The nanobody studied here covers an exposed stretch of β-strand near the start of its target's chain, where charged, polar and aromatic side chains sit together, bordered by neighbouring strands and a helix. The target is annotated as an Aurora kinase from Symbiodiniaceae, and the sequence may be just one domain of it.

Target: MDVGSTTVKEEQFVRLDVEQCYDEFLELIWRQGGSLGVPQILEEGDPRSGRGCARRVGLFIVERVVEAERGQFLEYTIEKPWPTSYNRARVSFQDVEGNTVITWTSNFTPFPCCGWLRFVVSWAFRQLLADLAEAAKEKTEPR

Starting nanobody: DVQLVESGGGLVQPGGSLRLSCAASESVFNGGLMAWYRQGPGEQRELVAVISGGGVPQYADSVKGRFTISRDNAKNMVYLLMSNLRPEDTAVYYCNRIGYEPWGQGTQVTVSS

Co-folded model of the target and the binder:
């Protein structure tokens, strides 16, 4: 699909089924930003899938969910700024014995002077997926 | 072509410790989710521990507090430190990337007095 772009891919094992993991991801990570900051929701989108949701991350990055299927995947693009409008990211949810392997893949073409962005994105995905895995432990552990 | 090699198994008394090692080829390891599984006699292979590319571990309830998974991304190695071993931990232990079809030979761990 994307040719000549930079790809970041991060995987996380989460002890929730795919529908629960999707719901937790959409609320805790997408809408609330986990531990990395609070995004500004510009357009709410579909309450269950997040389709059509637009959020601002940081000062100027706007991300929009362009396709989504609850429990399966969520795809989004960066609408702003211009050089990143050619990227696409996908968060997929795969069932593994009643739990979820969530895979977060982003394809983007940074400006030549900004090759370091892939490391920032990778770090951010890792932190957010860790937040999700930790939240899952709190929901599944008995008291 | 052998792309996963488990080692470090052996015979140990209850309460003892062992450290398992897994050498994986770069193509298998590649920053992905690595896991230890075990298979007892006549049983299905079961997940014991998982570690993310960033080093976040997760454990089966039966081994929490006793086993520690770790990884060395520079060497493409995964380890499982097993402490306070019990007879029910007796199994062949396998290392693999989550979702990878080929398996290594495994390493036998036997806990017996």
């Amino acid at each position: 699909m994307d040719v000549g772009s930079t790809t970041v891919k991060e995987e996380q094992f989460v002890r929730l089924d795919v529908e629960q993991c999707y719901d937790e991801f959409l609320e805790l990570i997408w809408r609330q930003g986990g531990s990395l900051g609070v995004p500004q929701i510009l357009e709410e989108g579909d309450p269950r899938s997040g389709r059509g949701c637009a959020r601002r991350v940081g000062l100027f990055i706007v991300e929009r969910v362009v396709e989504a299927e609850r429990g399966q995947f969520l795809e989004y693009t960066i609408e702003k700024p211009w050089p990143t409008s050619y990227n696409r990211a996908r968060v997929s949810f795969q069932d593994v014995e009643g739990n979820t392997v969530i895979t977060w893949t982003s394809n983007f073409t940074p400006f030549p002077c900004c090759g370091w962005l892939r490391f920032v994105v990778s770090w951010a995905f890792r932190q957010l997926l860790a937040d999700l895995a930790e939240a899952a432990k709190e929901k599944t552990e008995p008291r | 072509d052998v792309q996963l090699v488990e080692s470090g198994g052996g015979l140990v008394q209850p309460g003892g410790s062992l450290r398992l090692s897994c050498a994986a080829s770069e193509s298998v390891f590649n920053g992905g989710l690595m896991a230890w599984y075990r298979q007892g006699p006549g049983e299905q292979r079961e997940l014991v521990a998982v570690i993310s590319g960033g080093g976040v571990p997760q454990y089966a309830d039966s081994v929490k507090g006793r086993f520690t998974i770790s990884r060395d991304n520079a060497k493409n190695m995964v380890y499982l430190l097993m402490s306070n071993l019990r007879p029910e931990d007796t199994a062949v232990y396998y290392c693999n990337r989550i979702g990878y079809e080929p398996w290594g030979q495994g390493t036998q761990v036997t806990v017996s007095s």

All structures and outcomes here are computed, with a model's assessment of the interface standing in for any experiment. Residues are numbered sequentially along each chain, not by an antibody scheme. Every mutation is in the nanobody, and each mutant is compared with the parent, the best design up to that point.

## Aspartate at 58

Q58, in CDR2, rests on target F13 and hydrogen-bonds to its backbone. What does Q58→D do?

It is predicted to boost binding, and the mutant becomes the parent. D58 gives up the hydrogen bond but stays against F13, and it now touches target R15 and forms a salt bridge with it. Nanobody V56 also settles onto target Q12. The charge pairing probably outweighs the lost bond.

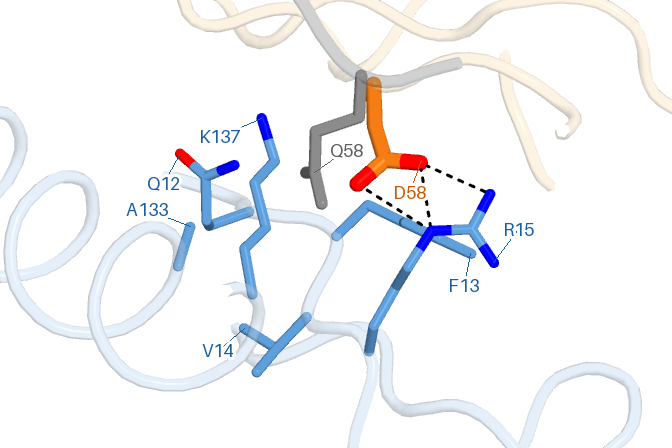
Q58→D near target F13 and R15, with the old side chain in gray, the new one in orange and target residues in blue. Throughout, dashed lines are the polar contacts of just the one model drawn; the text goes by what most predictions agree on, which may be fewer bonds.

## Positions 33 and 98

L33, in CDR1, lies against target E11, Q12, F13 and V101, and its backbone hydrogen-bonds to E11. I98, in CDR3, only grazes V101. How do L33→F and I98→L fare together?

The mutant comes out far behind in the prediction, with no reliable bound arrangement. An aromatic ring may be too bulky for the enclosed spot at 33, though the effects of the two mutations cannot be separated.

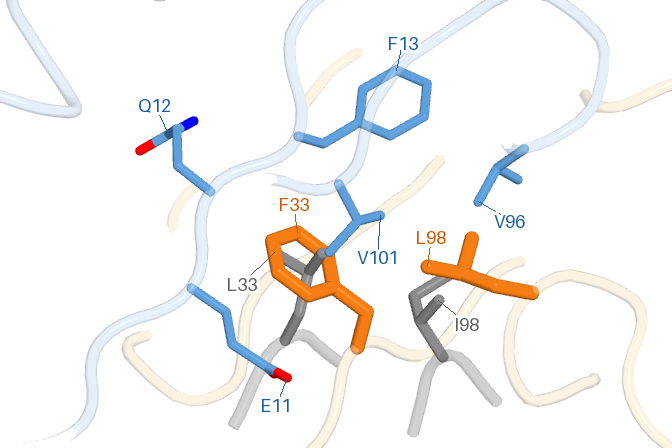
L33→F and I98→L with target E11, Q12, F13, V96 and V101.

## Alanine at 32

G32, in CDR1, makes only glancing contact with target E11. Does G32→A make a difference?

Predicted binding is essentially unchanged, and the parent stays. A32 touches E11 just as lightly, so there seems to be room for a methyl group but little for it to do.

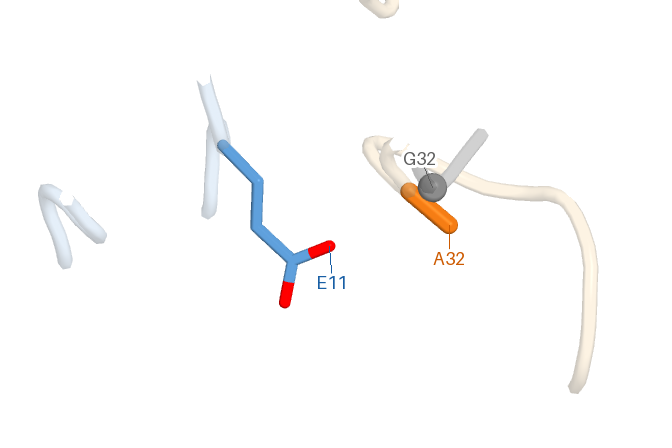
G32→A beside target E11.

## Positions 53 and 97

G53, in CDR2, brushes target R126. R97, in CDR3, forms a salt bridge with target E11 while sitting near the like charge of target K9. What follows from G53→L with R97→N?

The pair is expected to reduce affinity and is dropped. L53 still only brushes R126, N97 holds no steady contact, and nanobody V56 leaves target Q12. Losing the salt bridge plausibly costs more than relief from K9 repays, but the leucine could also contribute.

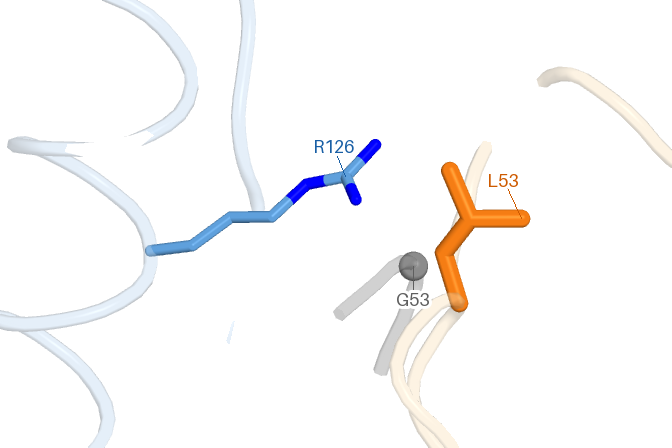
G53→L next to target R126.

## Lysine at 54

G54, in CDR2, has only a faint contact with target R126. How does G54→K compare?

This mutant is a poorer predicted binder. K54 makes a salt bridge with target E10, but it also presses against the positively charged R126, and nanobody V56 loses target Q12. Repulsion, or the cost of replacing a flexible loop glycine, may outweigh the new bridge.

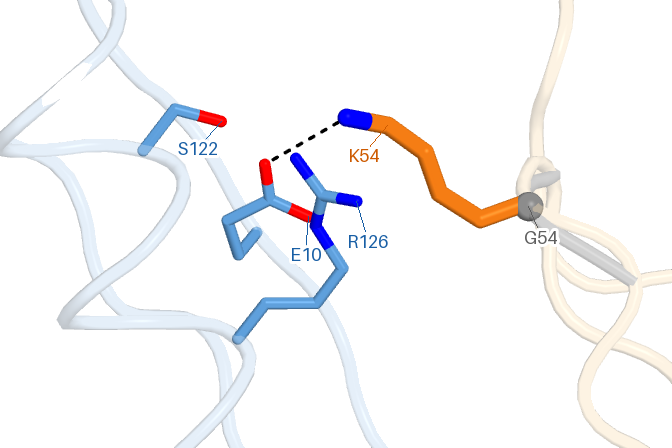
G54→K with target E10, S122 and R126, the old binder laid onto the new pose.

## Isoleucine at 33

L33 touches target E11, Q12, F13 and V101, with a backbone hydrogen bond to E11. What happens with L33→I, which changes shape but not size?

Predicted binding is weaker, so leucine stays. I33 touches the same residues but lacks the backbone bond. Nanobody S52 gains a hydrogen bond to Q12, while V56 loses its contact there. Isoleucine's shape may hold the backbone a little out of position.

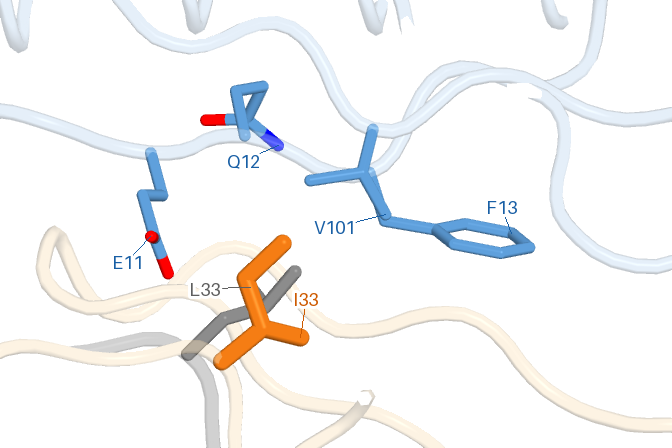
L33→I among target E11, Q12, F13 and V101.

## Glutamine at 54

G54 hardly reaches target R126. What about G54→Q, which adds a long, uncharged side chain?

It comes out behind in the prediction. Q54 lies against R126 and nanobody I98 meets target V101, but V56 again parts from target Q12. Since lysine and glutamine share that loss, charge is unlikely to be the whole explanation. The loop may need glycine's small size or backbone freedom here.

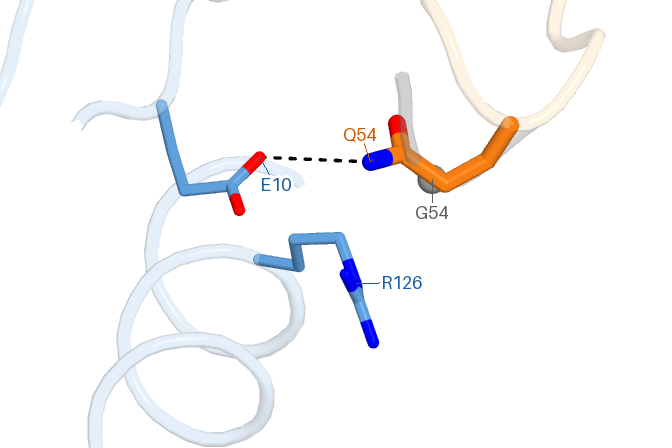
G54→Q near target E10 and R126.

## Positions 33 and 52

L33 sits against target E11, Q12, F13 and V101 and bonds to E11 through its backbone, while S52, in CDR2, skims E11 and Q12. What is the effect of L33→I combined with S52→T?

The combination is predicted to diminish binding and is set aside. The nanobody shifts, leaving I33 on target Q94 and V101, while T52 hydrogen-bonds to E11 and touches V101. New contacts form, including nanobody Y37 with target E97, but V56 loses target Q12, D58 no longer lies against target R15, and the K64 salt bridge to target E141 breaks. The new contacts apparently fail to replace the old. L33→I already trails alone, so threonine's own effect is unclear.

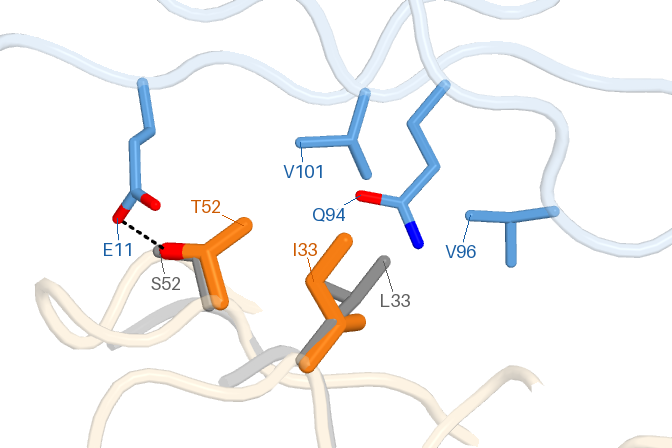
L33→I and S52→T with target E11, Q94, V96 and V101, the old binder laid onto the new pose.

## Alanine at 58

D58 touches target F13 and R15 and forms a salt bridge with R15. Where does D58→A leave the design?

Predicted binding is much weaker, and aspartate is retained. A58 still touches F13 but has no contact with R15, which suggests that engaging the arginine is this position's main contribution.

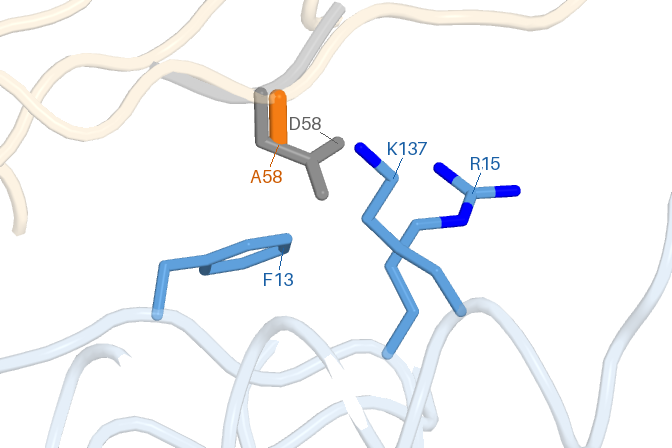
D58→A with target F13, R15 and K137.

## Valine at 33

L33 spans target E11, Q12, F13 and V101, its backbone bonded to E11. How does the shorter side chain of L33→V do?

The mutant is a better predicted binder and takes over as parent. V33 lets go of F13 but keeps the other contacts, including the backbone bond that isoleucine lacks. Nanobody S52 now sits against Q12 and hydrogen-bonds both to it and to the backbone of F13. A smaller residue at 33 probably lets CDR2 draw closer to the strand.

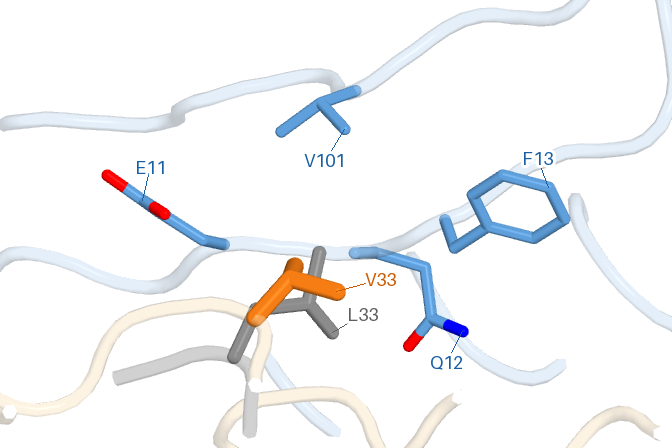
L33→V among target E11, Q12, F13 and V101.

## Methionine at 50

V50, in CDR2, rests on the ring of target F13. What comes of V50→M?

It is expected to reduce affinity sharply and is not kept. M50 still touches F13, while nanobody I98 loses the contact it has with that ring in the parent. The long, flexible side chain may fit poorly, but the contacts do not explain so large a drop.

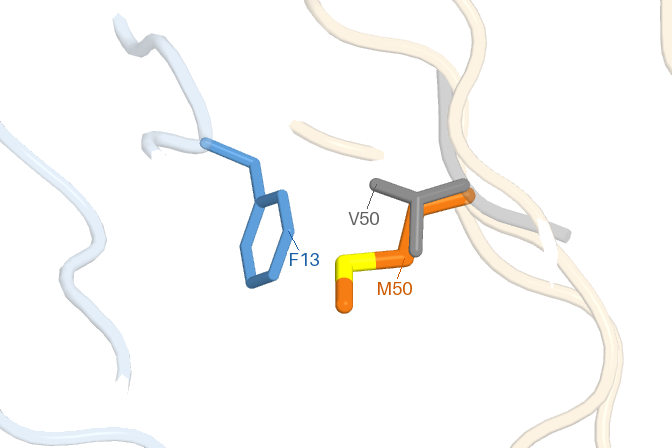
V50→M beside target F13.

## Serine at 53

In the current parent, G53 makes a backbone-to-backbone hydrogen bond with target E11. How does G53→S turn out?

It comes out ahead in the prediction, giving a new parent. S53 keeps that bond, nestles against E11, and adds hydrogen bonds to target E10 and to the E11 backbone. A small hydroxyl side chain seems well suited to this acidic stretch, offering bonds that neither glycine nor leucine can.

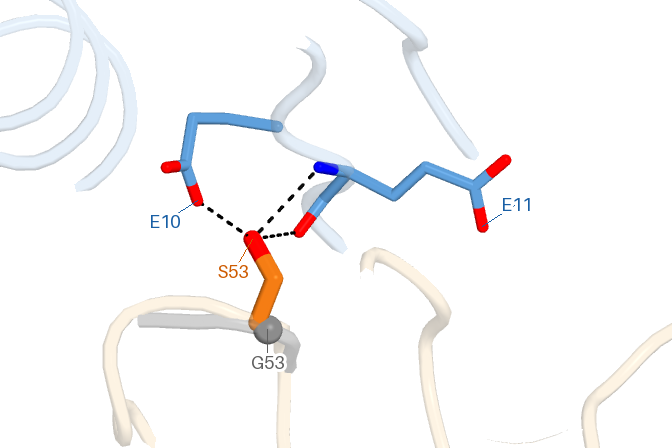
G53→S with target E10 and E11.

## Proline at 33, glutamate at 52

V33 touches target E11, Q12 and V101 and bonds to E11 through its backbone. S52 hydrogen-bonds to Q12 and to the backbone of target F13. What do V33→P and S52→E do together?

The mutant is a far poorer predicted binder, and no dependable pose emerges. Proline has no backbone NH to donate, and glutamate brings bulk and negative charge to an already acidic strand. Either or both could be responsible.

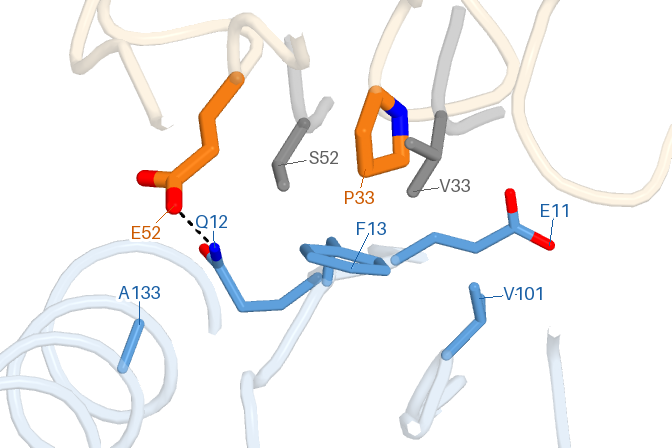
V33→P and S52→E with target E11, Q12, F13, V101 and A133.

## Histidine at 33

V33 is tucked against target E11, Q12 and V101. What does V33→H bring?

Predicted binding is far weaker, so valine remains. The mutant has no trustworthy placement on the target. A rigid, polar ring probably fits badly in a spot that suits a compact hydrophobic group.

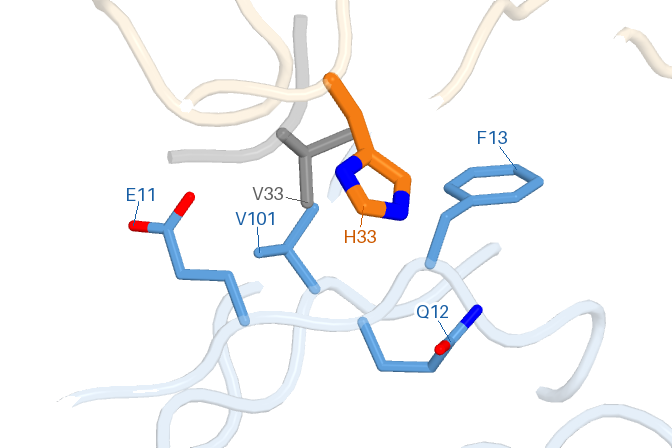
V33→H among target E11, Q12, F13 and V101.

## Threonine at 58

D58 lies against target F13 and pairs its charge with target R15. How does D58→T, similar in size but neutral, compare?

It is predicted to diminish binding, and the parent stands. T58 touches both residues and nanobody L47 comes onto F13, but the salt bridge is gone. Together with the glutamine and alanine results, this points to negative charge as what sets aspartate apart.

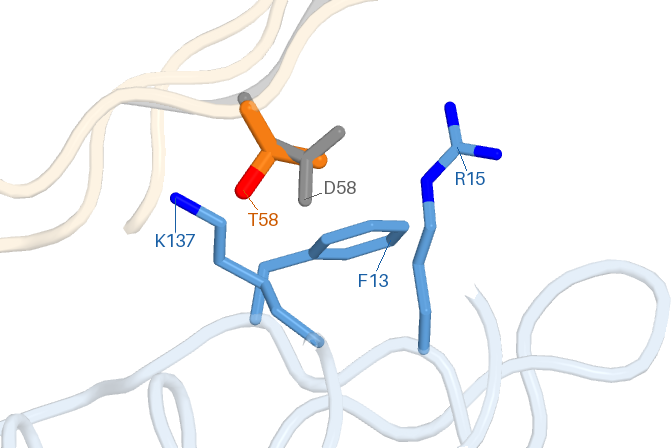
D58→T with target F13, R15 and K137.

## Positions 32 and 50

G32 just skirts target E11, and V50 sits on target F13. What results from G32→T with V50→L?

The pair is expected to enhance affinity, and both mutations are carried forward. T32 rests against E11, L50 stays on F13, and nanobody G31 gains a backbone-to-backbone hydrogen bond with E11. Nanobody K64 loses its salt bridge to target E141, and I98 leaves F13, as it does with methionine at 50, so that loss alone is unlikely to explain methionine's result. A closer fit of CDR1 to the strand may account for the gain, but neither mutation can be credited separately.

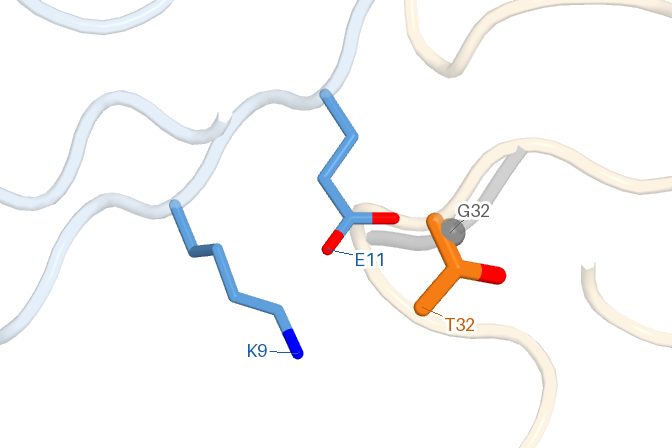
G32→T near target K9 and E11.

## Lysine at 33

V33 contacts target Q12, V101 and the acidic E11, to which its backbone is bonded. What happens with V33→K?

The mutant falls far behind in the prediction and is discarded, with no convincing bound pose. Although E11 offers an opposite charge, a long, charged side chain is probably hard to accommodate in this close, partly hydrophobic space.

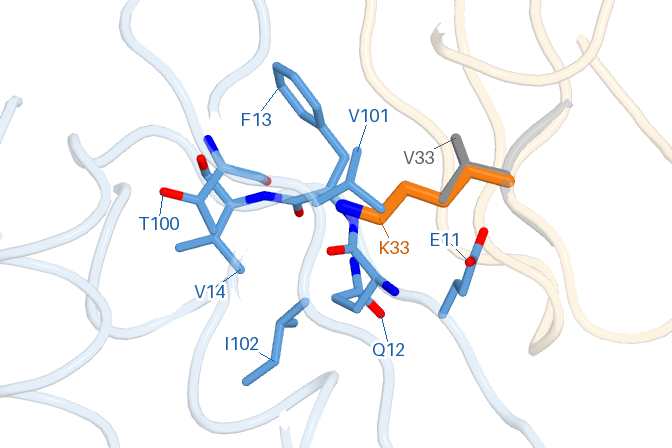
V33→K with target E11, Q12, F13 and V101, the mutant laid onto the earlier design's pose.

## What this target wants

The best design carries G32→T, L33→V, V50→L, G53→S and Q58→D. Its interface is modelled with confidence, and its predicted binding is far stronger than that of the starting nanobody.

Final nanobody: DVQLVESGGGLVQPGGSLRLSCAASESVFNGTVMAWYRQGPGEQRELVALISSGGVPDYADSVKGRFTISRDNAKNMVYLLMSNLRPEDTAVYYCNRIGYEPWGQGTQVTVSS

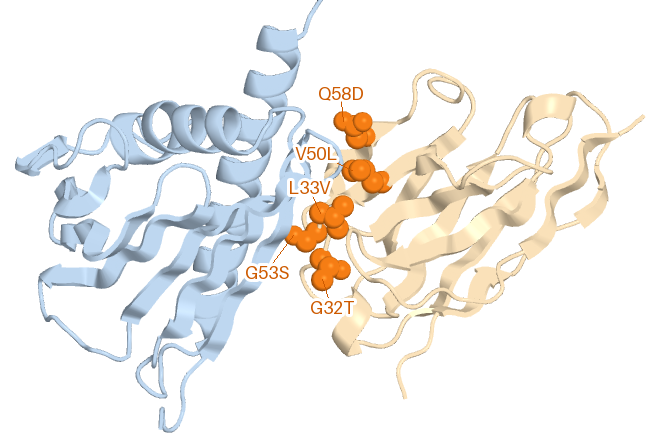
The whole final complex, with the target in pale blue, the nanobody in pale orange and the side chains that differ from the start as orange spheres.

The predictions favor a binder that lies close along the target from K9 to R15. The backbones of nanobody N30, G31, V33, S53 and Y59 hydrogen-bond to this stretch, with target E11 at the centre of the network. Small residues appear to make that closeness possible: valine at 33 against target E11, Q12 and V101, and serines at 52 and 53 bonding to the strand.

Opposite charges flank this core. Aspartate at 58, paired with target R15, beats every neutral residue tried, and arginine at 97 pairs with target E11, though its importance is never tested alone. Hydrophobic contacts complete the interface, with nanobody L50 on target F13, V56 on target Q12 and A130, and I98 on target V96 and V101. Leucine at 50 is favored in combination with threonine at 32.

The predictions argue against bulky or charged residues at 33, isoleucine there, methionine at 50, long side chains in place of glycine at 54, and removing the charge at 58. An added contact, even a salt bridge, is not enough in these models when the fit along the strand suffers.